Client: Which surface of the target does this binder cover?

Consultant: A patch of strands and adjoining loops on the bacterial biotin carboxyl carrier protein of acetyl-CoA carboxylase. The 77-residue minibinder pairs a short strand with a target strand and rests its helices on the largely nonpolar surface alongside. All structures and binding outcomes here are computed, not measured.

Client: The target sequence is MVGTYYGSASPNSDPFVVEGQEVKVGDTLCIIEAMKMMNQIESDKSGRISKILVENGNPVEFDQILFIIE

The starting binder is SSSSSGLISIRKVLRQILKNNVKKAKKKAKEEGGVDEDYIDEVKDELEDLLDEIEDNPGAFKEFIEKVTDLTDEVFS

The predicted pose of the binder on its target:
């Protein structure tokens, strides 16, 4: 287990992104709580979110894919 | 024609986290003047090597997490 995925800034907030949403390099996609920090994760690619492969509050593992951007 | 999908994986996440933490550590070092930037670069290089070794060495992942956590604690807490 690497850490925990959060798709929004808080449990009561709208998600940063949803499937079908267009994103650009630098857009925040999620937060990964790891290494005693909340780490905002930015897209390194422009495109449309084709798939979100994790759910809010779920643990993530080393080889896990989080997003598919097309 | 081939198109490549853009995958956002935990490996990319870890590399981004490392890059961001190094950037923050260097900024804090410049502001406070206490931490040697050459040391920070040395730690960064070691962590990048560990990240590349994880497939072949399970201990490299644990060491990577511990070292990034220690760096973060030393610099920001």
């Amino acid at each position: 287990m690497v850490g925990t995925y959060y798709g929004s800034a808080s449990p009561n907030s709208d998600p940063f992104v949803v499937e079908g949403q267009e994103v650009k390099v630098g857009d925040t996609l999620c937060i990964i709580e790891a290494m005693k920090m909340m780490n905002q994760i930015e897209s390194d690619k422009s495109g449309r979110i084709s798939k979100i492969l994790v759910e809010n509050g779920n643990p993530v593992e080393f080889d896990q894919i989080l997003f598919i951007i097309e | 024609s081939s198109s490549s999908s853009g995958l956002i994986s935990i490996r990319k996440v870890l590399r981004q986290i490392l890059k961001n933490n190094v950037k923050k550590a260097k900024k804090k070092a410049k502001e406070e003047g206490g931490v040697d930037e050459d040391y920070i670069d040395e730690v960064k290089d070691e962590l990048e090597d560990l990240l590349d070794e994880i497939e072949d060495n399970p201990g490299a992942f644990k060491e990577f997490i511990e070292k990034v956590t220690d760096l973060t604690d030393e610099v920001f807490s």

Where do they meet?

Consultant: Binder G6 and I8 form the strand's backbone hydrogen bonds. The first helix touches target V2, I41 and F62, the second also reaches F62, and the third covers target M35, K36 and M37. Each step changes the incumbent, the best binder so far, and is compared with it.

Client: Is R11K a gain, a loss or neutral for binding?

Consultant: Neutral, by prediction. In the first helix, lysine keeps arginine's contact with target F62 but loses the salt bridge to D63, suggesting that bridge is dispensable. The starting design stays.

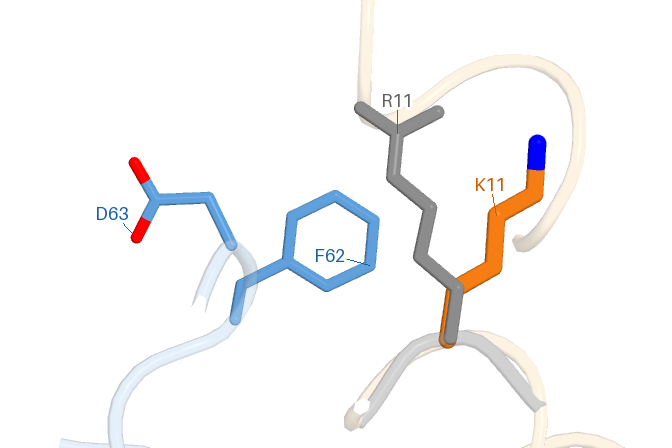
R11K beside target F62 and D63, with the old side chain gray, the new one orange and target residues blue. In every panel, a dashed line is a polar contact in that particular model; the text counts only contacts that most of the models share.

Client: Does S3N/L7A/R11K show enhanced affinity over the incumbent?

Consultant: No, predicted affinity is comparable, so nothing carries forward. Binder loop position 3 has no stable contact either way. On the strand, alanine keeps target I65 but loses I68. Binder K11 only grazes target F62, while Q16 picks up target I41.

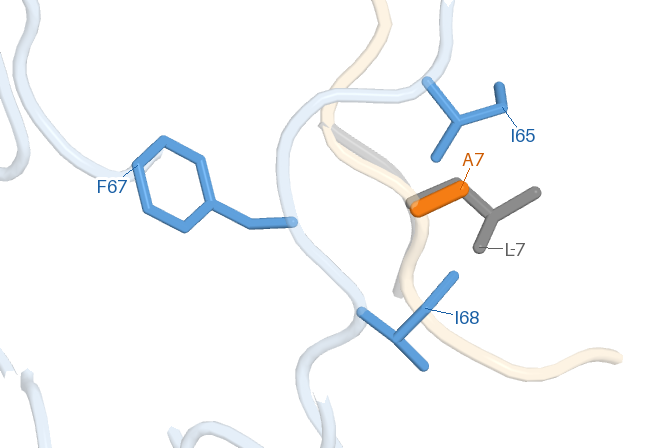
L7A with target I65, F67 and I68.

Client: How does S9Y/I54M/T72Y change affinity?

Consultant: The prediction is that it falls, so the incumbent stays. Originally, strand residue S9 brushes target Q64, I65 and L66, second-helix I54 meets target F62, and third-helix T72 meets target M37. The variant cannot be placed reliably. Bulky tyrosines may crowd the interface, but no single change can be blamed.

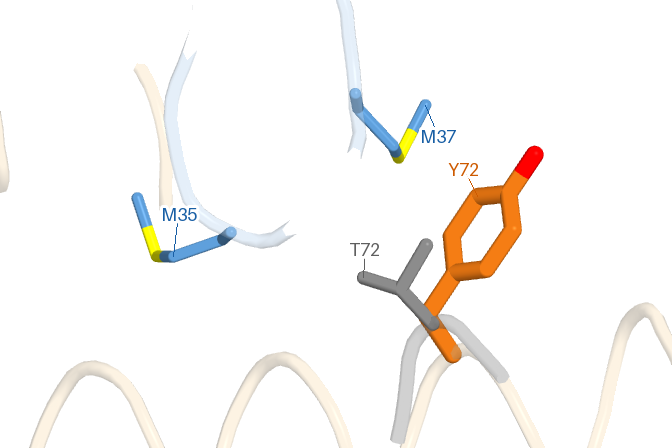
T72Y, overlaid on the earlier design's pose, with target M35 and M37.

Client: Is S5E/I8V/Q16N a stronger binder than the incumbent, or a weaker one?

Consultant: A weaker one, as modelled, and it is dropped. In the incumbent, loop residue S5 skims the target, I8 lies against target F67 and I69, and first-helix Q16 hydrogen-bonds to the backbone of target E42. Shorter side chains at 8 and 16 might fall short of those partners, though the variant has no trustworthy pose to confirm it.

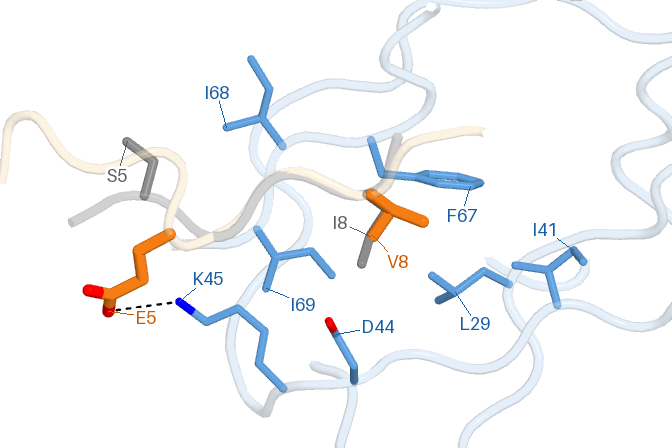
I8V and S5E with target L29, I41, D44, K45, F67, I68 and I69.

Client: Quick question: does E55D make it bind better?

Consultant: Yes, predicted binding goes up, and E55D is kept. Neither acid at this second-helix position holds a target contact. Elsewhere, binder S9 gains target I65 and R11 gains a backbone hydrogen bond with target F62. Binder I10 trades packing against target V2 and Q64 for I32, which binder V13 loses. These shifts offer no clear explanation.

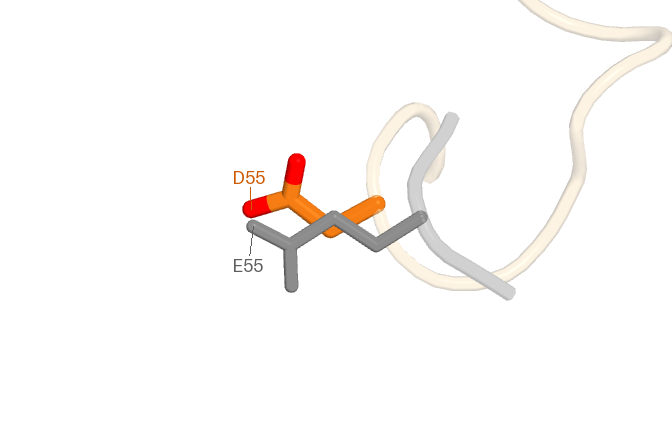
E55D, with the old binder overlaid on the new pose and no target residue near enough to draw.

Client: Would N20T/F61L/V68M disrupt binding?

Consultant: No, it is predicted to enhance binding and becomes the incumbent. In the third helix, L61 retains target V2 and F62, M68 retains target M35, and binder F64 now joins it there. First-helix position 20 loses a faint contact with target Q40. Binder I10 returns to target V2, and the previous step's new contacts disappear. Leucine and flexible methionine may fit this nonpolar patch better, but their effects are not separated.

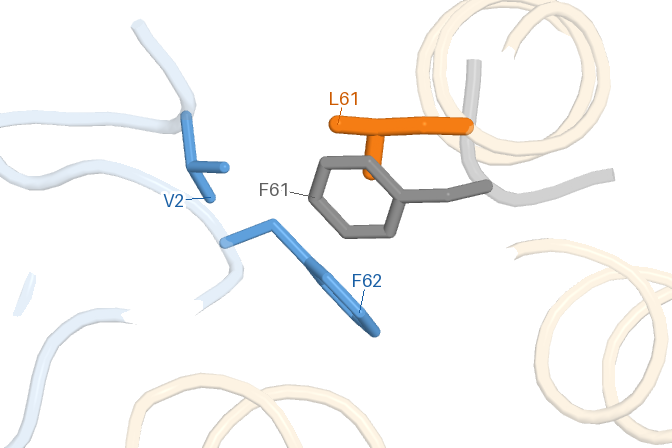
F61L with target V2 and F62.

Client: How would you label R11K/G34T/I65E: gain, loss or neutral?

Consultant: Neutral in the model, so it is not kept. Binder K11 still meets target F62, and loop position 34 stays uninvolved. At binder position 65, in the third helix, isoleucine only skims target M1, V2 and M35, whereas glutamate rests against M35, perhaps through its nonpolar stem.

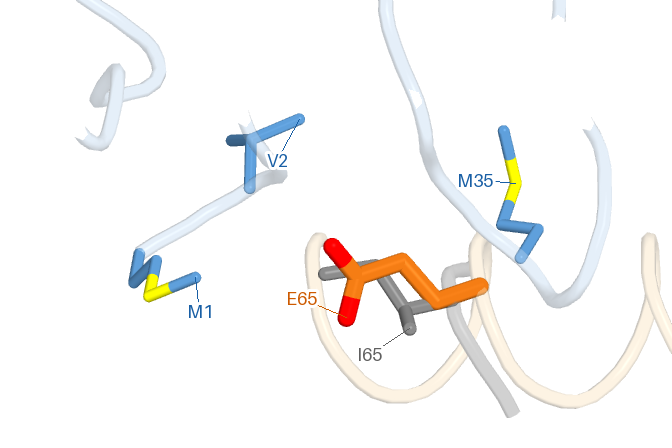
Binder I65E with target M1, V2 and M35.

Client: Does L7S/S9T/I10V enhance affinity?

Consultant: No, computed affinity is comparable, and the incumbent holds. Serine largely gives up leucine's hold on target I65 and I68, while T9 gains target I65 and S5 gains target E70, possibly compensating. In the first helix, V10 keeps isoleucine's target partners: V2, V60, E61, F62, Q64 and L66. A smaller branched hydrophobe seems sufficient there.

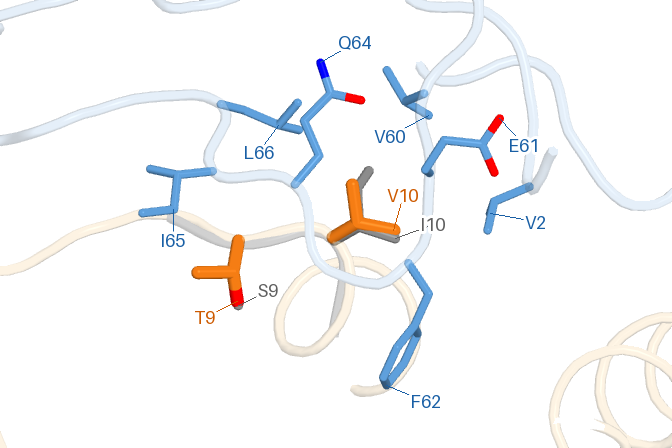
I10V and S9T with target V2, V60, E61, F62, Q64, I65 and L66.

Client: What does I8L do to affinity?

Consultant: It is expected to leave it unchanged, so I8 stays. Leucine loses side-chain contact with target I69 but keeps F67, along with the backbone hydrogen bonds to L66 and F67. That preserved strand pairing may explain the tolerance.

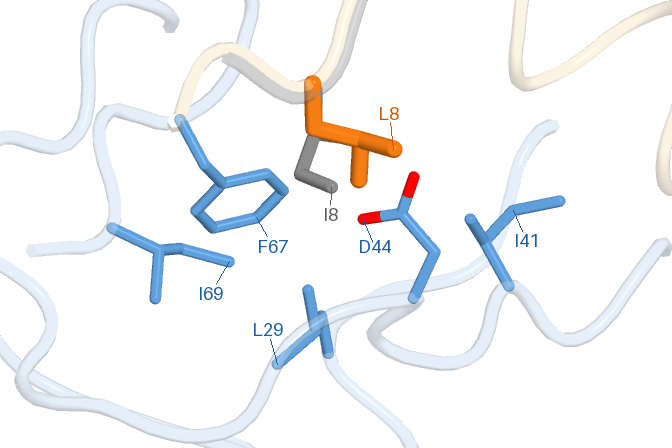
I8L with target L29, I41, D44, F67 and I69.

Client: Which describes R11K/M68F/T69I, stronger or weaker?

Consultant: Neither; predicted binding is equivalent, and the incumbent remains. K11 keeps target F62. In the third helix, F68 adds target M37 to M35, and I69 adds target M35 to K36. Binder I65 also gains M35, but T72 loses M37. The extra nonpolar bulk seems mainly to redistribute packing around these target methionines.

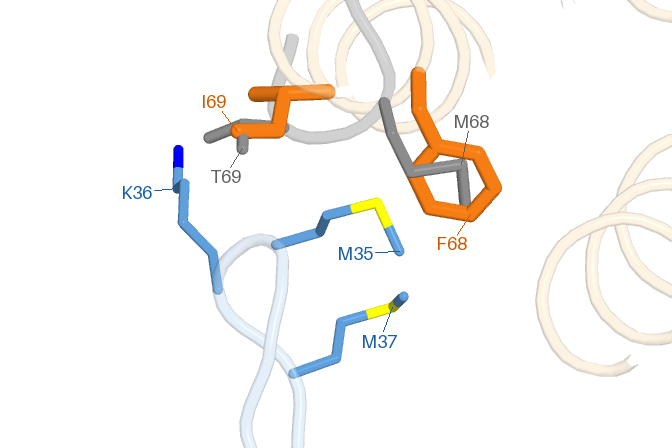
T69I and M68F with target M35, K36 and M37.

Client: Does L7N/Q16Y/D73E make it bind better?

Consultant: No, modelled binding stays about the same, and nothing is adopted. N7 keeps target I65 but loses I68. Y16 keeps target I41 but loses the hydrogen bond to E42. Third-helix E73 touches target K36 without aspartate's salt bridge, and binder S5 gains target E70. The lost polar contacts appear nonessential here.

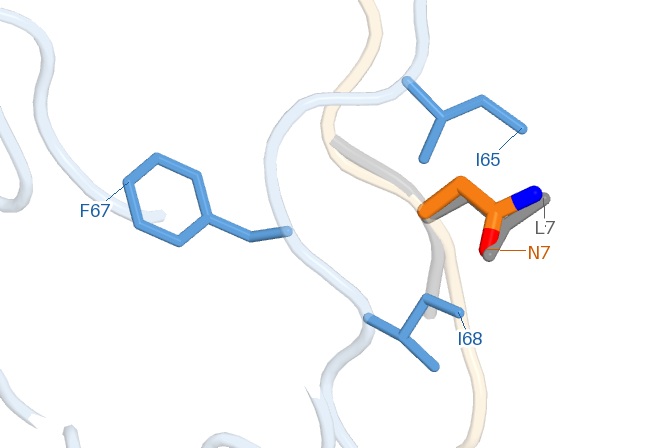
L7N with target I65, F67 and I68.

Client: Would L7A/S9T/R11K disrupt binding?

Consultant: No, predicted binding looks undisturbed, leaving the incumbent in place. Alanine only brushes target I65 and I68, position 9 remains a glancing contact, and K11 keeps target F62. Binder I65 gains target M35. Again, a large side chain at binder position 7 seems optional.

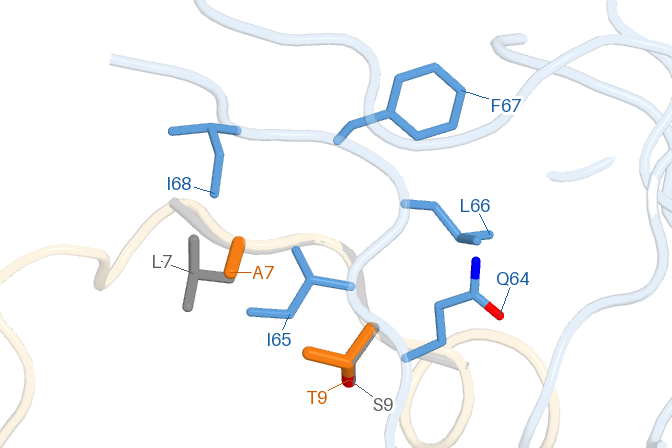
L7A and S9T with target Q64, I65, L66, F67 and I68.

Client: Gain, loss or neutral for D73Q?

Consultant: Neutral, as computed, so D73 stays. Uncharged glutamine gives up the salt bridge and hardly reaches target K36. Since this change comes alone, it suggests the bridge adds little, as is common where water competes for charged groups.

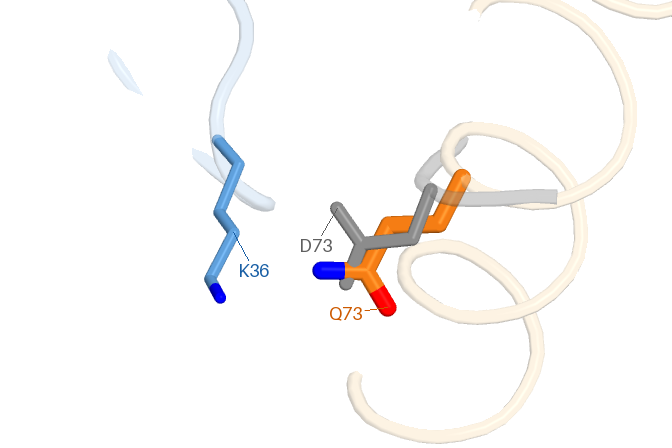
D73Q with target K36.

Client: Does I10N/I17Q/M68F show enhanced affinity?

Consultant: No, predicted affinity is diminished, and the variant is dropped. N10 hydrogen-bonds to the backbone of target E61 but loses packing against V2, Q64 and L66. First-helix Q17 keeps target N39 but loses M35 and I41. F68 retains target M35. Binder R11 and L51 add contacts with target F62, and T72 with target M35. Polar amides on nonpolar surface are the likely cost, since shedding their water is expensive, though neither is tested alone.

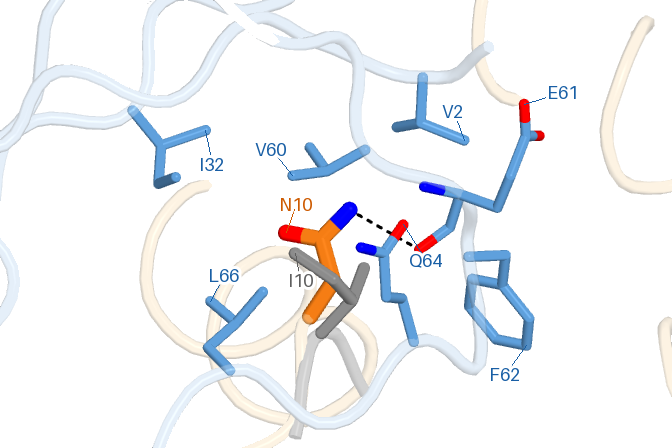
I10N with target V2, I32, V60, E61, F62, Q64 and L66.

Client: How does I8L/I10V/T72A change affinity?

Consultant: It probably raises it, by prediction, and all three changes enter the incumbent. L8 keeps the strand pairing but loses target I69, V10 keeps isoleucine's partners, and A72 still meets target M37. Binder I65 and T69 both gain target M35. Alanine might let the third helix settle closer. However, although I8L alone is neutral, nothing isolates T72A, so the credit goes to the combination.

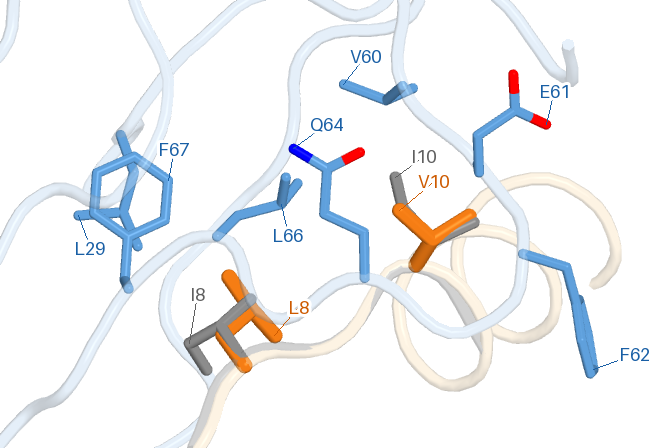
I10V and I8L with target L29, V60, E61, F62, Q64, L66 and F67.

Client: Is S2K/S9T/D73E stronger or weaker than the incumbent?

Consultant: Stronger, in the prediction, and it takes over. Loop position 2 makes no lasting contact before or after. T9 turns a light touch into packing against target I65, plausibly through its extra methyl group. D73 scarcely reaches target K36 in the outgoing incumbent, whereas the longer E73 lies against it and forms a salt bridge. Both changes also occur in neutral variants, so any benefit may depend on context.

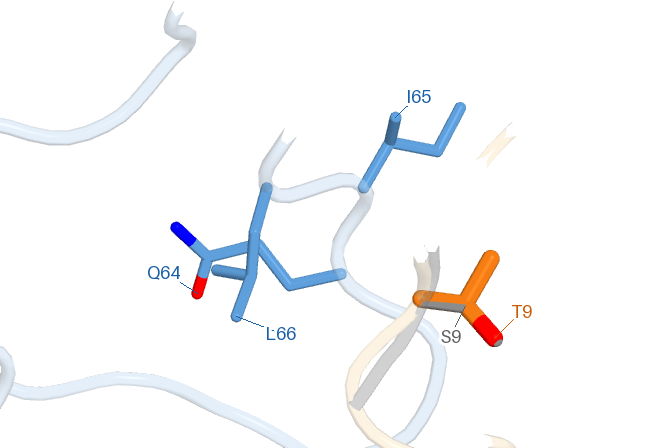
S9T with target Q64, I65 and L66.

Client: Does L7S/I65E/T69I make it bind better?

Consultant: No, it is predicted to bind worse and is discarded. S7 loosens contact with target I65 and I68. Binder E65 gains target M35, binder I69 keeps target M35 and K36, and S5 gains target E70. Meanwhile, N21 loses its hydrogen bond to target N39, M68 loses target M37, and E73 loses packing against target K36. Each change is tolerated in an earlier combination, so small losses may be adding up.

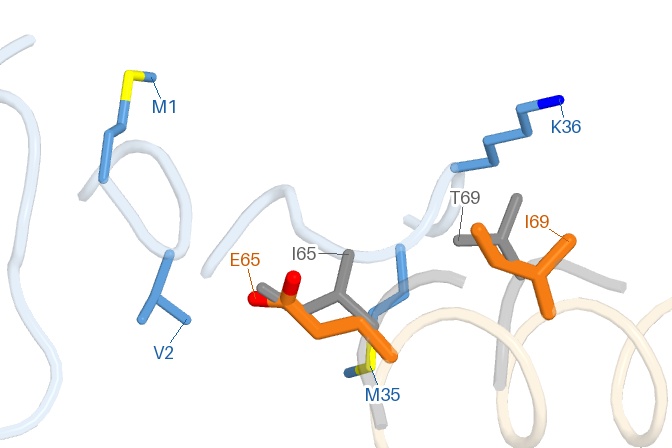
Binder T69I and I65E with target M1, V2, M35 and K36.

Client: Which design is best overall?

Consultant: The one carrying S2K/I8L/S9T/I10V/N20T/E55D/F61L/V68M/T72A/D73E. It is predicted to bind far better than the start, with a confidently modelled interface.

Its sequence is SKSSSGLLTVRKVLRQILKTNVKKAKKKAKEEGGVDEDYIDEVKDELEDLLDEIDDNPGALKEFIEKMTDLAEEVFS

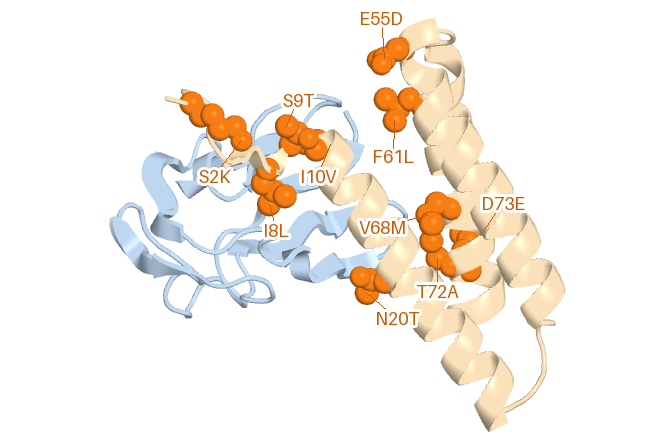
The whole final complex, with the target pale blue, the binder pale orange and side chains that differ from the start as orange spheres.

Client: What does this target want from a binder?

Consultant: The predictions favor a paired strand beside nonpolar helical contacts. Binder positions 6, 8 and 10 supply backbone hydrogen bonds. Position 8 suits leucine or isoleucine against target F67, and position 10 suits valine or isoleucine among target V2, V60, F62 and L66. Hydrophobic binder L14, I54 and L61 surround target F62, while V13 and I17 cover target I41.

Along the third helix, the favored design sets F64, M68, a small A72 and F76 against target M35 and M37, with E73 beside target K36. Binder positions 7, 11 and 73 look more forgiving, and salt bridges at the latter two can be lost without apparent cost.

The predictions argue against combinations that put polar residues at binder positions 10 and 17, add tyrosines at 9 and 72, or shorten 8 and 16. They also caution against assuming that changes tolerated in separate designs will be tolerated together.